# Nanobody variants against an Xcc1710-like domain

An exposed valine on a helix marked the centre of the site on this target, a bacterial Xcc1710-like domain-containing protein. Two alanines lay beside it, and glutamates flanked the patch.

Target sequence: MRFTLEGDANRYLITRYGPGWINVNEREFHQSLLVSPEKIIADWPPQSLADCTESHFAAIAVLEPEIVLLGTGTRQQFPHPRLLRPLISQGIGVETMDTAAACRTYNIVMLENRRVVAALMMIGA

Starting nanobody (VHH): QLQLVESGGGLVQAGGSMRLSCAASRNITNYIMGWHRQAPGKQRELVAKIFEEFFYYADSVKGRFTISRDNTKNTVYLQMNSLKVEDTAVYYCAAMDIDTYETYWGQGTQVTVSS

Modelled complex:
Amino acid sequence: MRFTLEGDANRYLITRYGPGWINVNEREFHQSLLVSPEKIIADWPPQSLADCTESHFAAIAVLEPEIVLLGTGTRQQFPHPRLLRPLISQGIGVETMDTAAACRTYNIVMLENRRVVAALMMIGA
Amino acid sequence: QLQLVESGGGLVQAGGSMRLSCAASRNITNYIMGWHRQAPGKQRELVAKIFEEFFYYADSVKGRFTISRDNTKNTVYLQMNSLKVEDTAVYYCAAMDIDTYETYWGQGTQVTVSS
């Protein structure tokens, strides 16, 4: 069986990344963003885990993902469980990892046709 | 306790438009607001949600329905265009408090789409 690219060509892929930048399809981003198969939200406010509030995660919950991949920058950091309550209380799975891992994992999960949101903070220089 | 009152429902022909309103008894800034619907014999289903600039639509209504909010009037709207007979349902306004995770519901408004 051969998979066609026509259906997949309309979905967002994380194509490249490095210190201070992430490429989604043909666009380059330099600040924290949310990426889903259907949309990019380029103005997600927290630039680091220390900036996060429950409201930032409540905003993600509105998108109705099955799973959120939280990329915490250069290293994996663990948010206080209280921050994740808006996701957990609605049965949304959360996986926290460094941003490079989140980018790779997002592409795998997205290609499996799961409703995923990657919440990505930039890798430091 | 937050109270929600829906209005704007009624009878409309297929292909028509209708706007639902949900008036809240107090400020709604700290709530995820949404519309759900329940057709006869079916389970209640999510139609749309909004919080700040973030929104969600069920696949069955994408491109036809628009959720919006006016925080100065403590009101949420659902603009429904290109209505189909399958959109016939009782529509419920919902609010989830992001601090307590409590959800509040309105009593619902009937929308009937005739062919």

Residues are numbered sequentially along each chain, not by an antibody scheme. In the starting design, binder I32, K49, F51, F54 and Y56 surrounded that valine, target V62, while CDR3 reached a second helix carrying target R85, P86, S89 and Q90. All structures and outcomes here were computed, and none was checked by experiment. Each candidate carried one replacement in the binder and was compared with the current lead, the best design up to that point.

## 1. Y101S

Binder Y101, in CDR3, lay against target R85, P86 and S89. Replacing it with serine was predicted to be very helpful, and this candidate became the current lead. The serine still touched R85 and formed a hydrogen bond to S89, while binder K49 gained one to the backbone of target A61. A small polar group probably suited this helix better than a bulky ring.

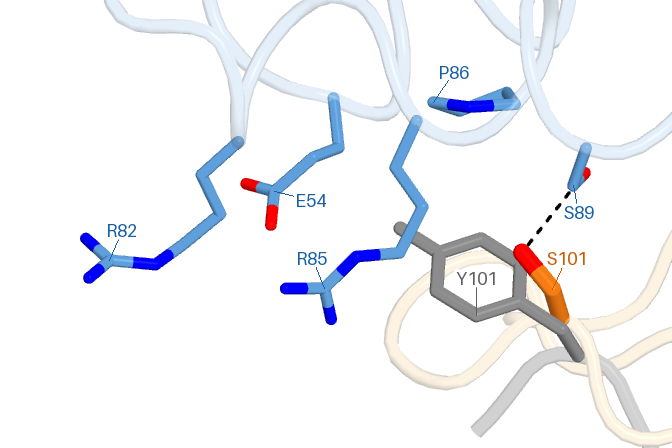
Y101S beside target R85, P86 and S89, with the old side chain gray, the new one orange and target residues blue. Here and below, any dashes link polar atoms that lie close in one sampled model; the description keeps to bonds found in a majority of the models.

## 2. Y56K

Lysine replaced binder Y56, a CDR2 residue resting on target V62 and E64. The change was predicted to be harmful. Lysine touched both residues but formed no salt bridge, and binder L46 and F51 lost contact with target E64 and V62, respectively. A flexible chain may have covered this surface less well than a flat ring.

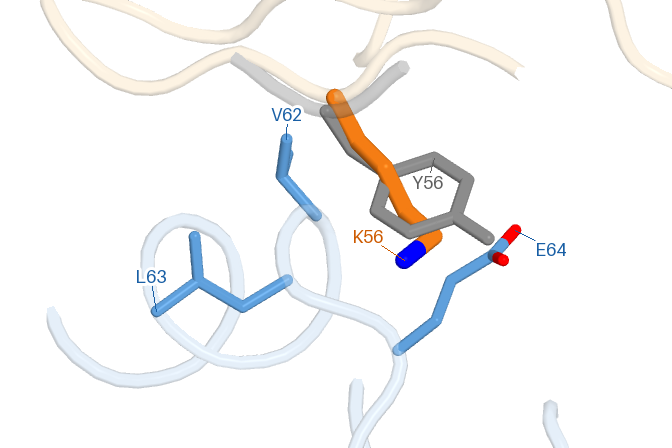
Y56K with target V62, L63 and E64.

## 3. Y56R

The same tyrosine over target V62 and E64 was next exchanged for arginine. This replacement was also predicted to be harmful. Arginine made a salt bridge with E64 and a hydrogen bond to the backbone of target L63, but it left V62 and approached the like charge of target R115. The new polar bonds apparently did not repay those costs.

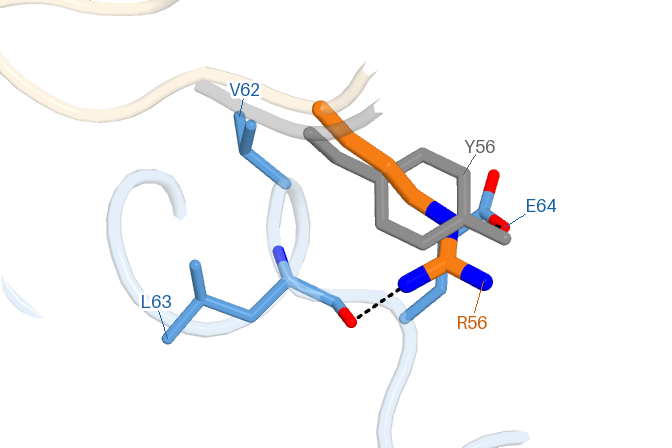
Y56R with target V62, L63 and E64.

## 4. F51I

Binder F51 in CDR2, which covered target S55, A58, A59 and V62, became isoleucine. The prediction was that this would be very harmful. No reliable binding arrangement emerged, so there were no new contacts to inspect. A shorter side chain, branched near the backbone, probably could not span the shallow surface left by the small target residues.

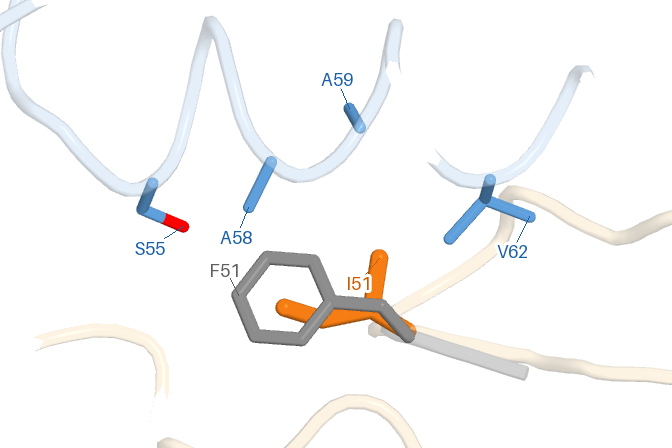
F51I with target S55, A58, A59 and V62.

## 5. F51M

Methionine was then tried in place of binder F51, on the same patch of target S55, A58, A59 and V62. It was predicted to be harmful, and phenylalanine stayed. Methionine reached all four residues, although binder I98 lost touch with S55. Reach alone therefore seemed insufficient, and the broad, rigid ring likely made the closer fit.

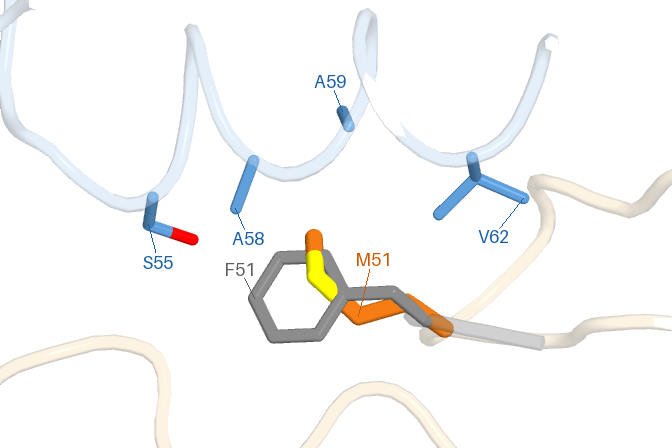
F51M with target S55, A58, A59 and V62.

## 6. F54Y

This candidate added a hydroxyl to binder F54, a CDR2 residue nestled against target I41, A59 and V62. Predicted to be helpful, it became the current lead. Tyrosine kept the same three partners and gained no hydrogen bond, while binder K49 lost its bond to the backbone of target A61. The contacts did not explain the improvement.

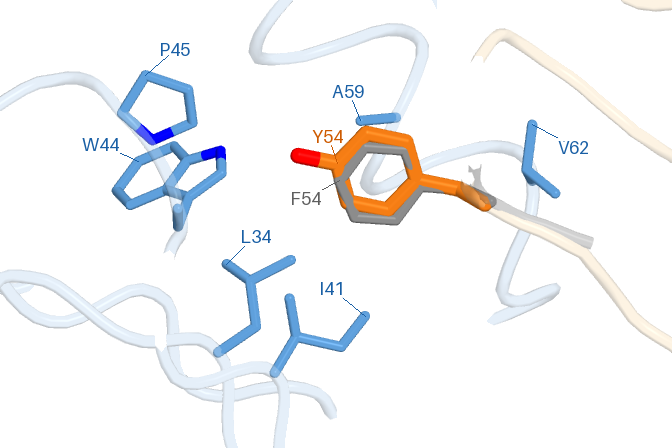
F54Y among target I41, W44, P45, A59 and V62.

## 7. Y56D

Aspartate took the place of binder Y56, whose ring still lay on target V62 and E64. The replacement was predicted to be severely harmful, and the nanobody could not be placed on the target with confidence. Removing the ring while bringing a negative charge near E64 probably combined lost packing with repulsion.

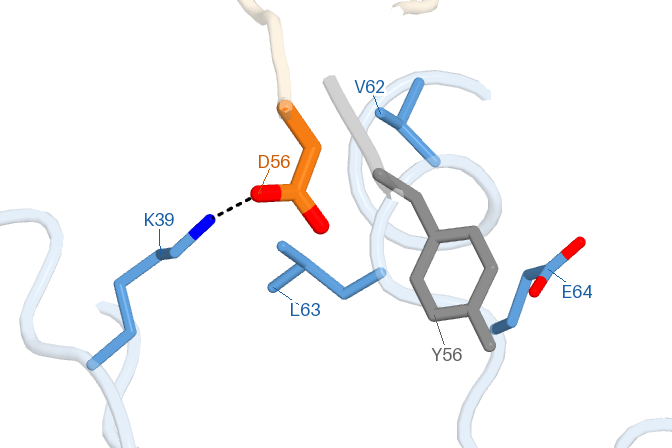
Y56D with target K39, V62, L63 and E64.

## 8. D99Y

Binder D99 in CDR3 sat near the like charge of target E54, and its backbone formed a hydrogen bond to target R85. Tyrosine here was predicted to be helpful and was carried into the current lead. The ring settled against E54, the backbone bond remained, and binder M96 gained contact with target P86. Relief of repulsion, added packing or both could account for the gain.

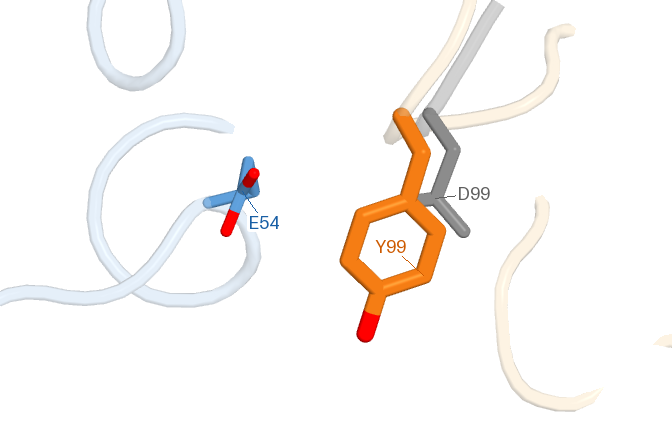
D99Y beside target E54.

## 9. S101Y

Binder S101, hydrogen-bonded to target S89, was changed back to tyrosine. The reversal was predicted to be harmful. The ring again lay on target R85, P86 and S89, but the serine's bond disappeared, as did one that binder K49 had by then formed with target Q90. Binder I32 and M96 each lost a contact too, suggesting that bulk here disturbed the wider fit.

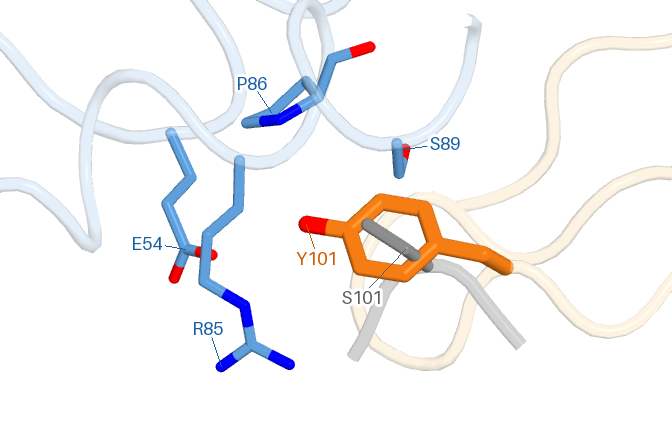
S101Y with target E54, R85, P86 and S89.

## 10. K49I

Binder K49 in CDR2 lay along target V62 and E64, with a salt bridge to E64 and a hydrogen bond to target Q90. Swapping it for isoleucine was predicted to be very harmful, leaving no dependable model of the complex. Isoleucine could supply neither polar interaction, which was the likely cause.

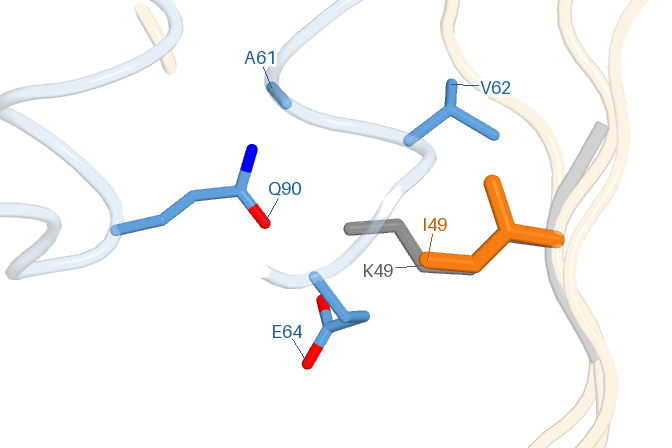
K49I, laid onto the earlier design's pose, with target A61, V62, E64 and Q90.

## 11. Y56V

Valine was substituted for binder Y56, which spanned target V62 and E64. This was predicted to be harmful. The smaller side chain held on to V62 but no longer reached E64, so hydrophobic character without the ring's breadth appeared inadequate.

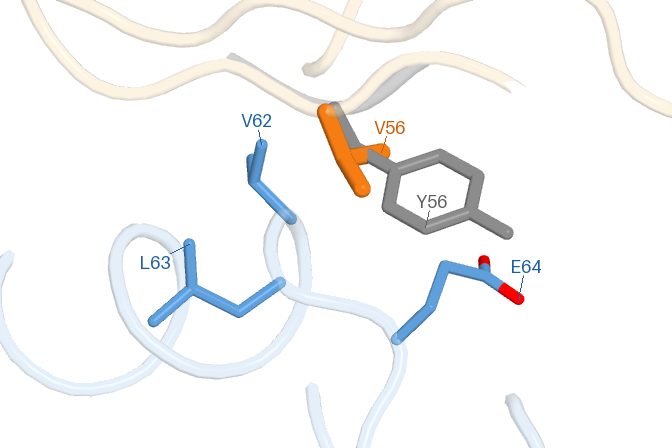
Y56V with target V62, L63 and E64.

## 12. Y56F

This replacement removed only the hydroxyl from binder Y56, over target V62 and E64. It was predicted to be harmless, and with no clear gain the current lead kept tyrosine. Phenylalanine preserved both contacts. Alongside the lysine, arginine, aspartate and valine results, this pointed to the aromatic ring as the useful feature.

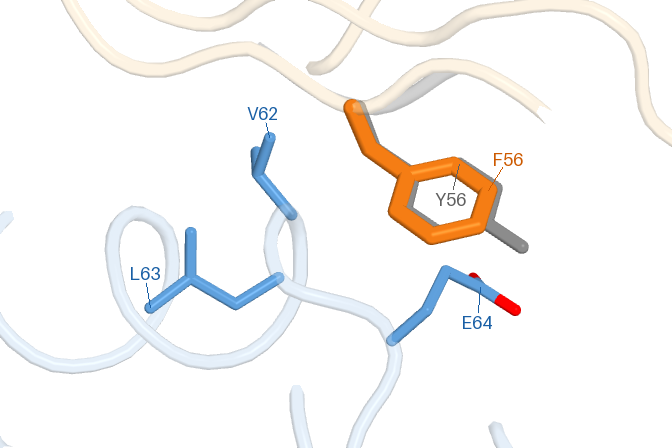
Y56F with target V62, L63 and E64.

## 13. Y31F

Binder Y31 in CDR1 had no persistent contact with the target. Changing it to phenylalanine was predicted to be neutral, and the current lead stood. The new ring likewise found no steady partner, so the hydroxyl probably had little role at the interface.

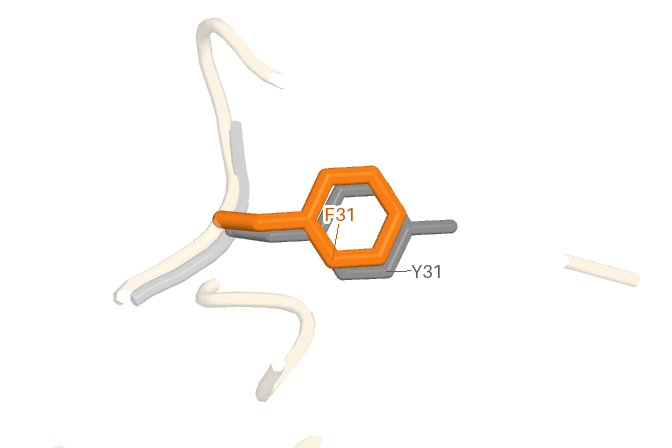
Y31F, with no target residue near enough to be drawn.

## 14. Y54M

Methionine replaced binder Y54 against target I41, A59 and V62. The exchange was predicted to be harmless but was not carried forward. Methionine retained those partners and added target L63, and binder F51 regained contact with A59. A long, flexible hydrophobic chain apparently could stand in for the ring here.

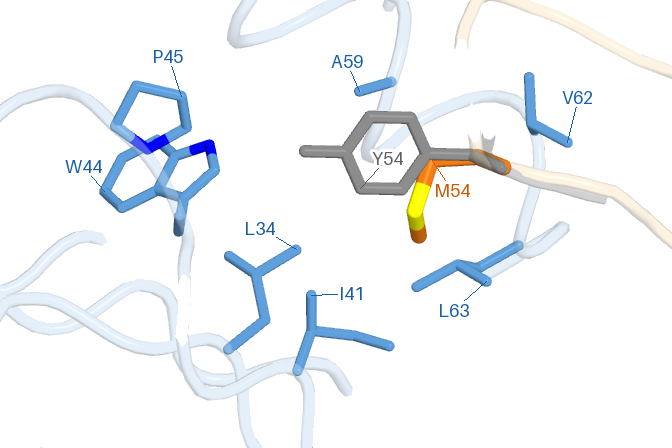
Y54M among target I41, A59, V62 and L63.

## 15. Y54L

Leucine was tried next for binder Y54, on the patch formed by target I41, A59 and V62. This replacement was predicted to be harmful. All three contacts survived, and binder F51 again picked up A59, so the contacts offered no explanation. Length may have mattered, since tyrosine and methionine can extend farther than phenylalanine and leucine, respectively.

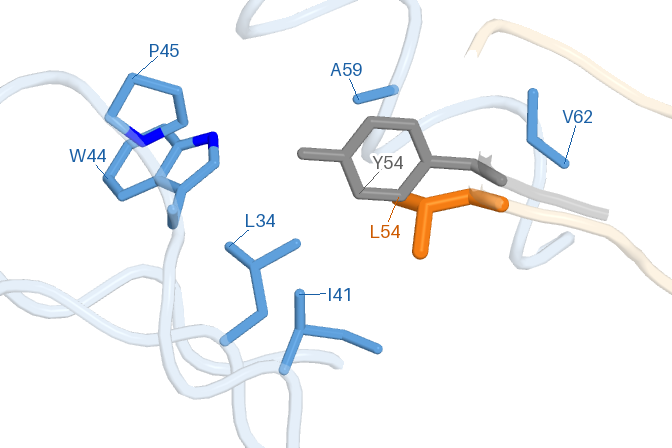
Y54L among target L34, I41, A59 and V62.

## 16. M96L

Binder M96 in CDR3, which touched target P86 and Q90, became leucine. The effect was predicted to be neutral, and methionine remained in the current lead. Leucine kept Q90 and gave up P86, suggesting that the proline contact contributed little.

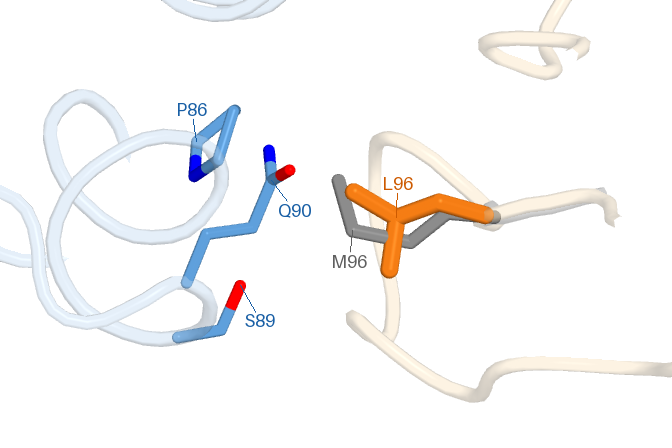
M96L with target P86, S89 and Q90.

## 17. K49N

Asparagine replaced binder K49, the residue linking target V62, E64 and Q90. It was predicted to be highly harmful, and no trustworthy placement of the nanobody resulted. As both a polar and a hydrophobic substitute had fared badly, the position probably depended on lysine's positive charge, its length or both.

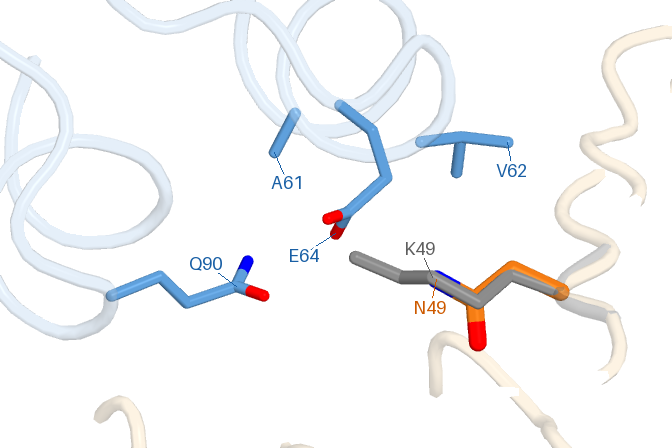
K49N, laid onto the earlier design's pose, with target A61, V62, E64 and Q90.

## 18. Y99F

Binder Y99 leaned on target E54 and bonded through its backbone to target R85. Phenylalanine in its place was predicted to be harmless, leaving the current lead unchanged. Both interactions persisted, so the earlier gain over aspartate seemed not to rely on the hydroxyl.

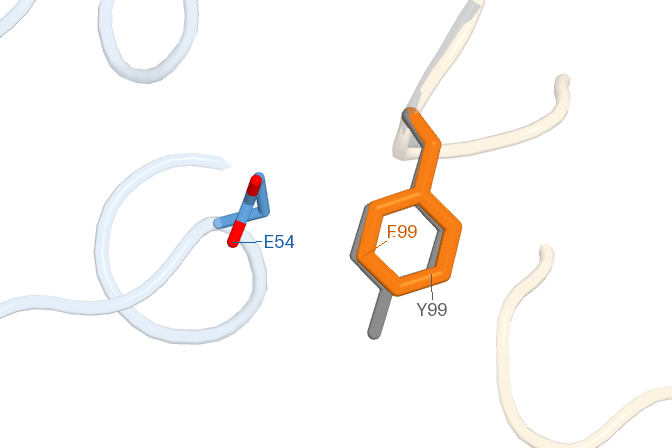
Y99F beside target E54.

## The best design

The best design overall was candidate 8, which carried F54Y + D99Y + Y101S. Its interface was modelled with confidence and was predicted to be far better than that of the starting nanobody.

Final sequence: QLQLVESGGGLVQAGGSMRLSCAASRNITNYIMGWHRQAPGKQRELVAKIFEEYFYYADSVKGRFTISRDNTKNTVYLQMNSLKVEDTAVYYCAAMDIYTSETYWGQGTQVTVSS

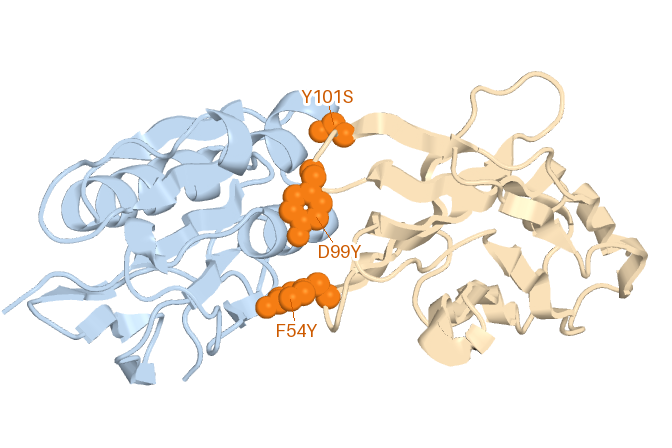
The whole final complex, with the target pale blue, the binder pale orange and the side chains of F54Y + D99Y + Y101S as orange spheres.

## What the predictions favored

The predictions favored a CDR2 that enclosed target V62 with large side chains. Binder position 49 called for lysine, reaching target E64 and Q90. Position 51 did best with phenylalanine across the small residues of the helix, and position 56 with tyrosine or phenylalanine over target V62 and E64. Position 54, facing target I41 and A59, preferred tyrosine or methionine.

In CDR3, the favored pattern was a small hydrogen-bonding serine at 101, facing target S89, and an uncharged aromatic ring at 99, against target E54. Binder positions 31 and 96 tolerated conservative replacements.

The features to avoid, by these predictions, were acidic side chains near target E54 or E64, shorter uncharged residues at binder position 49, non-aromatic residues at 51 or 56, leucine at 54 and a bulky ring at 101. At 56, even a new salt bridge did not make up for losing the ring.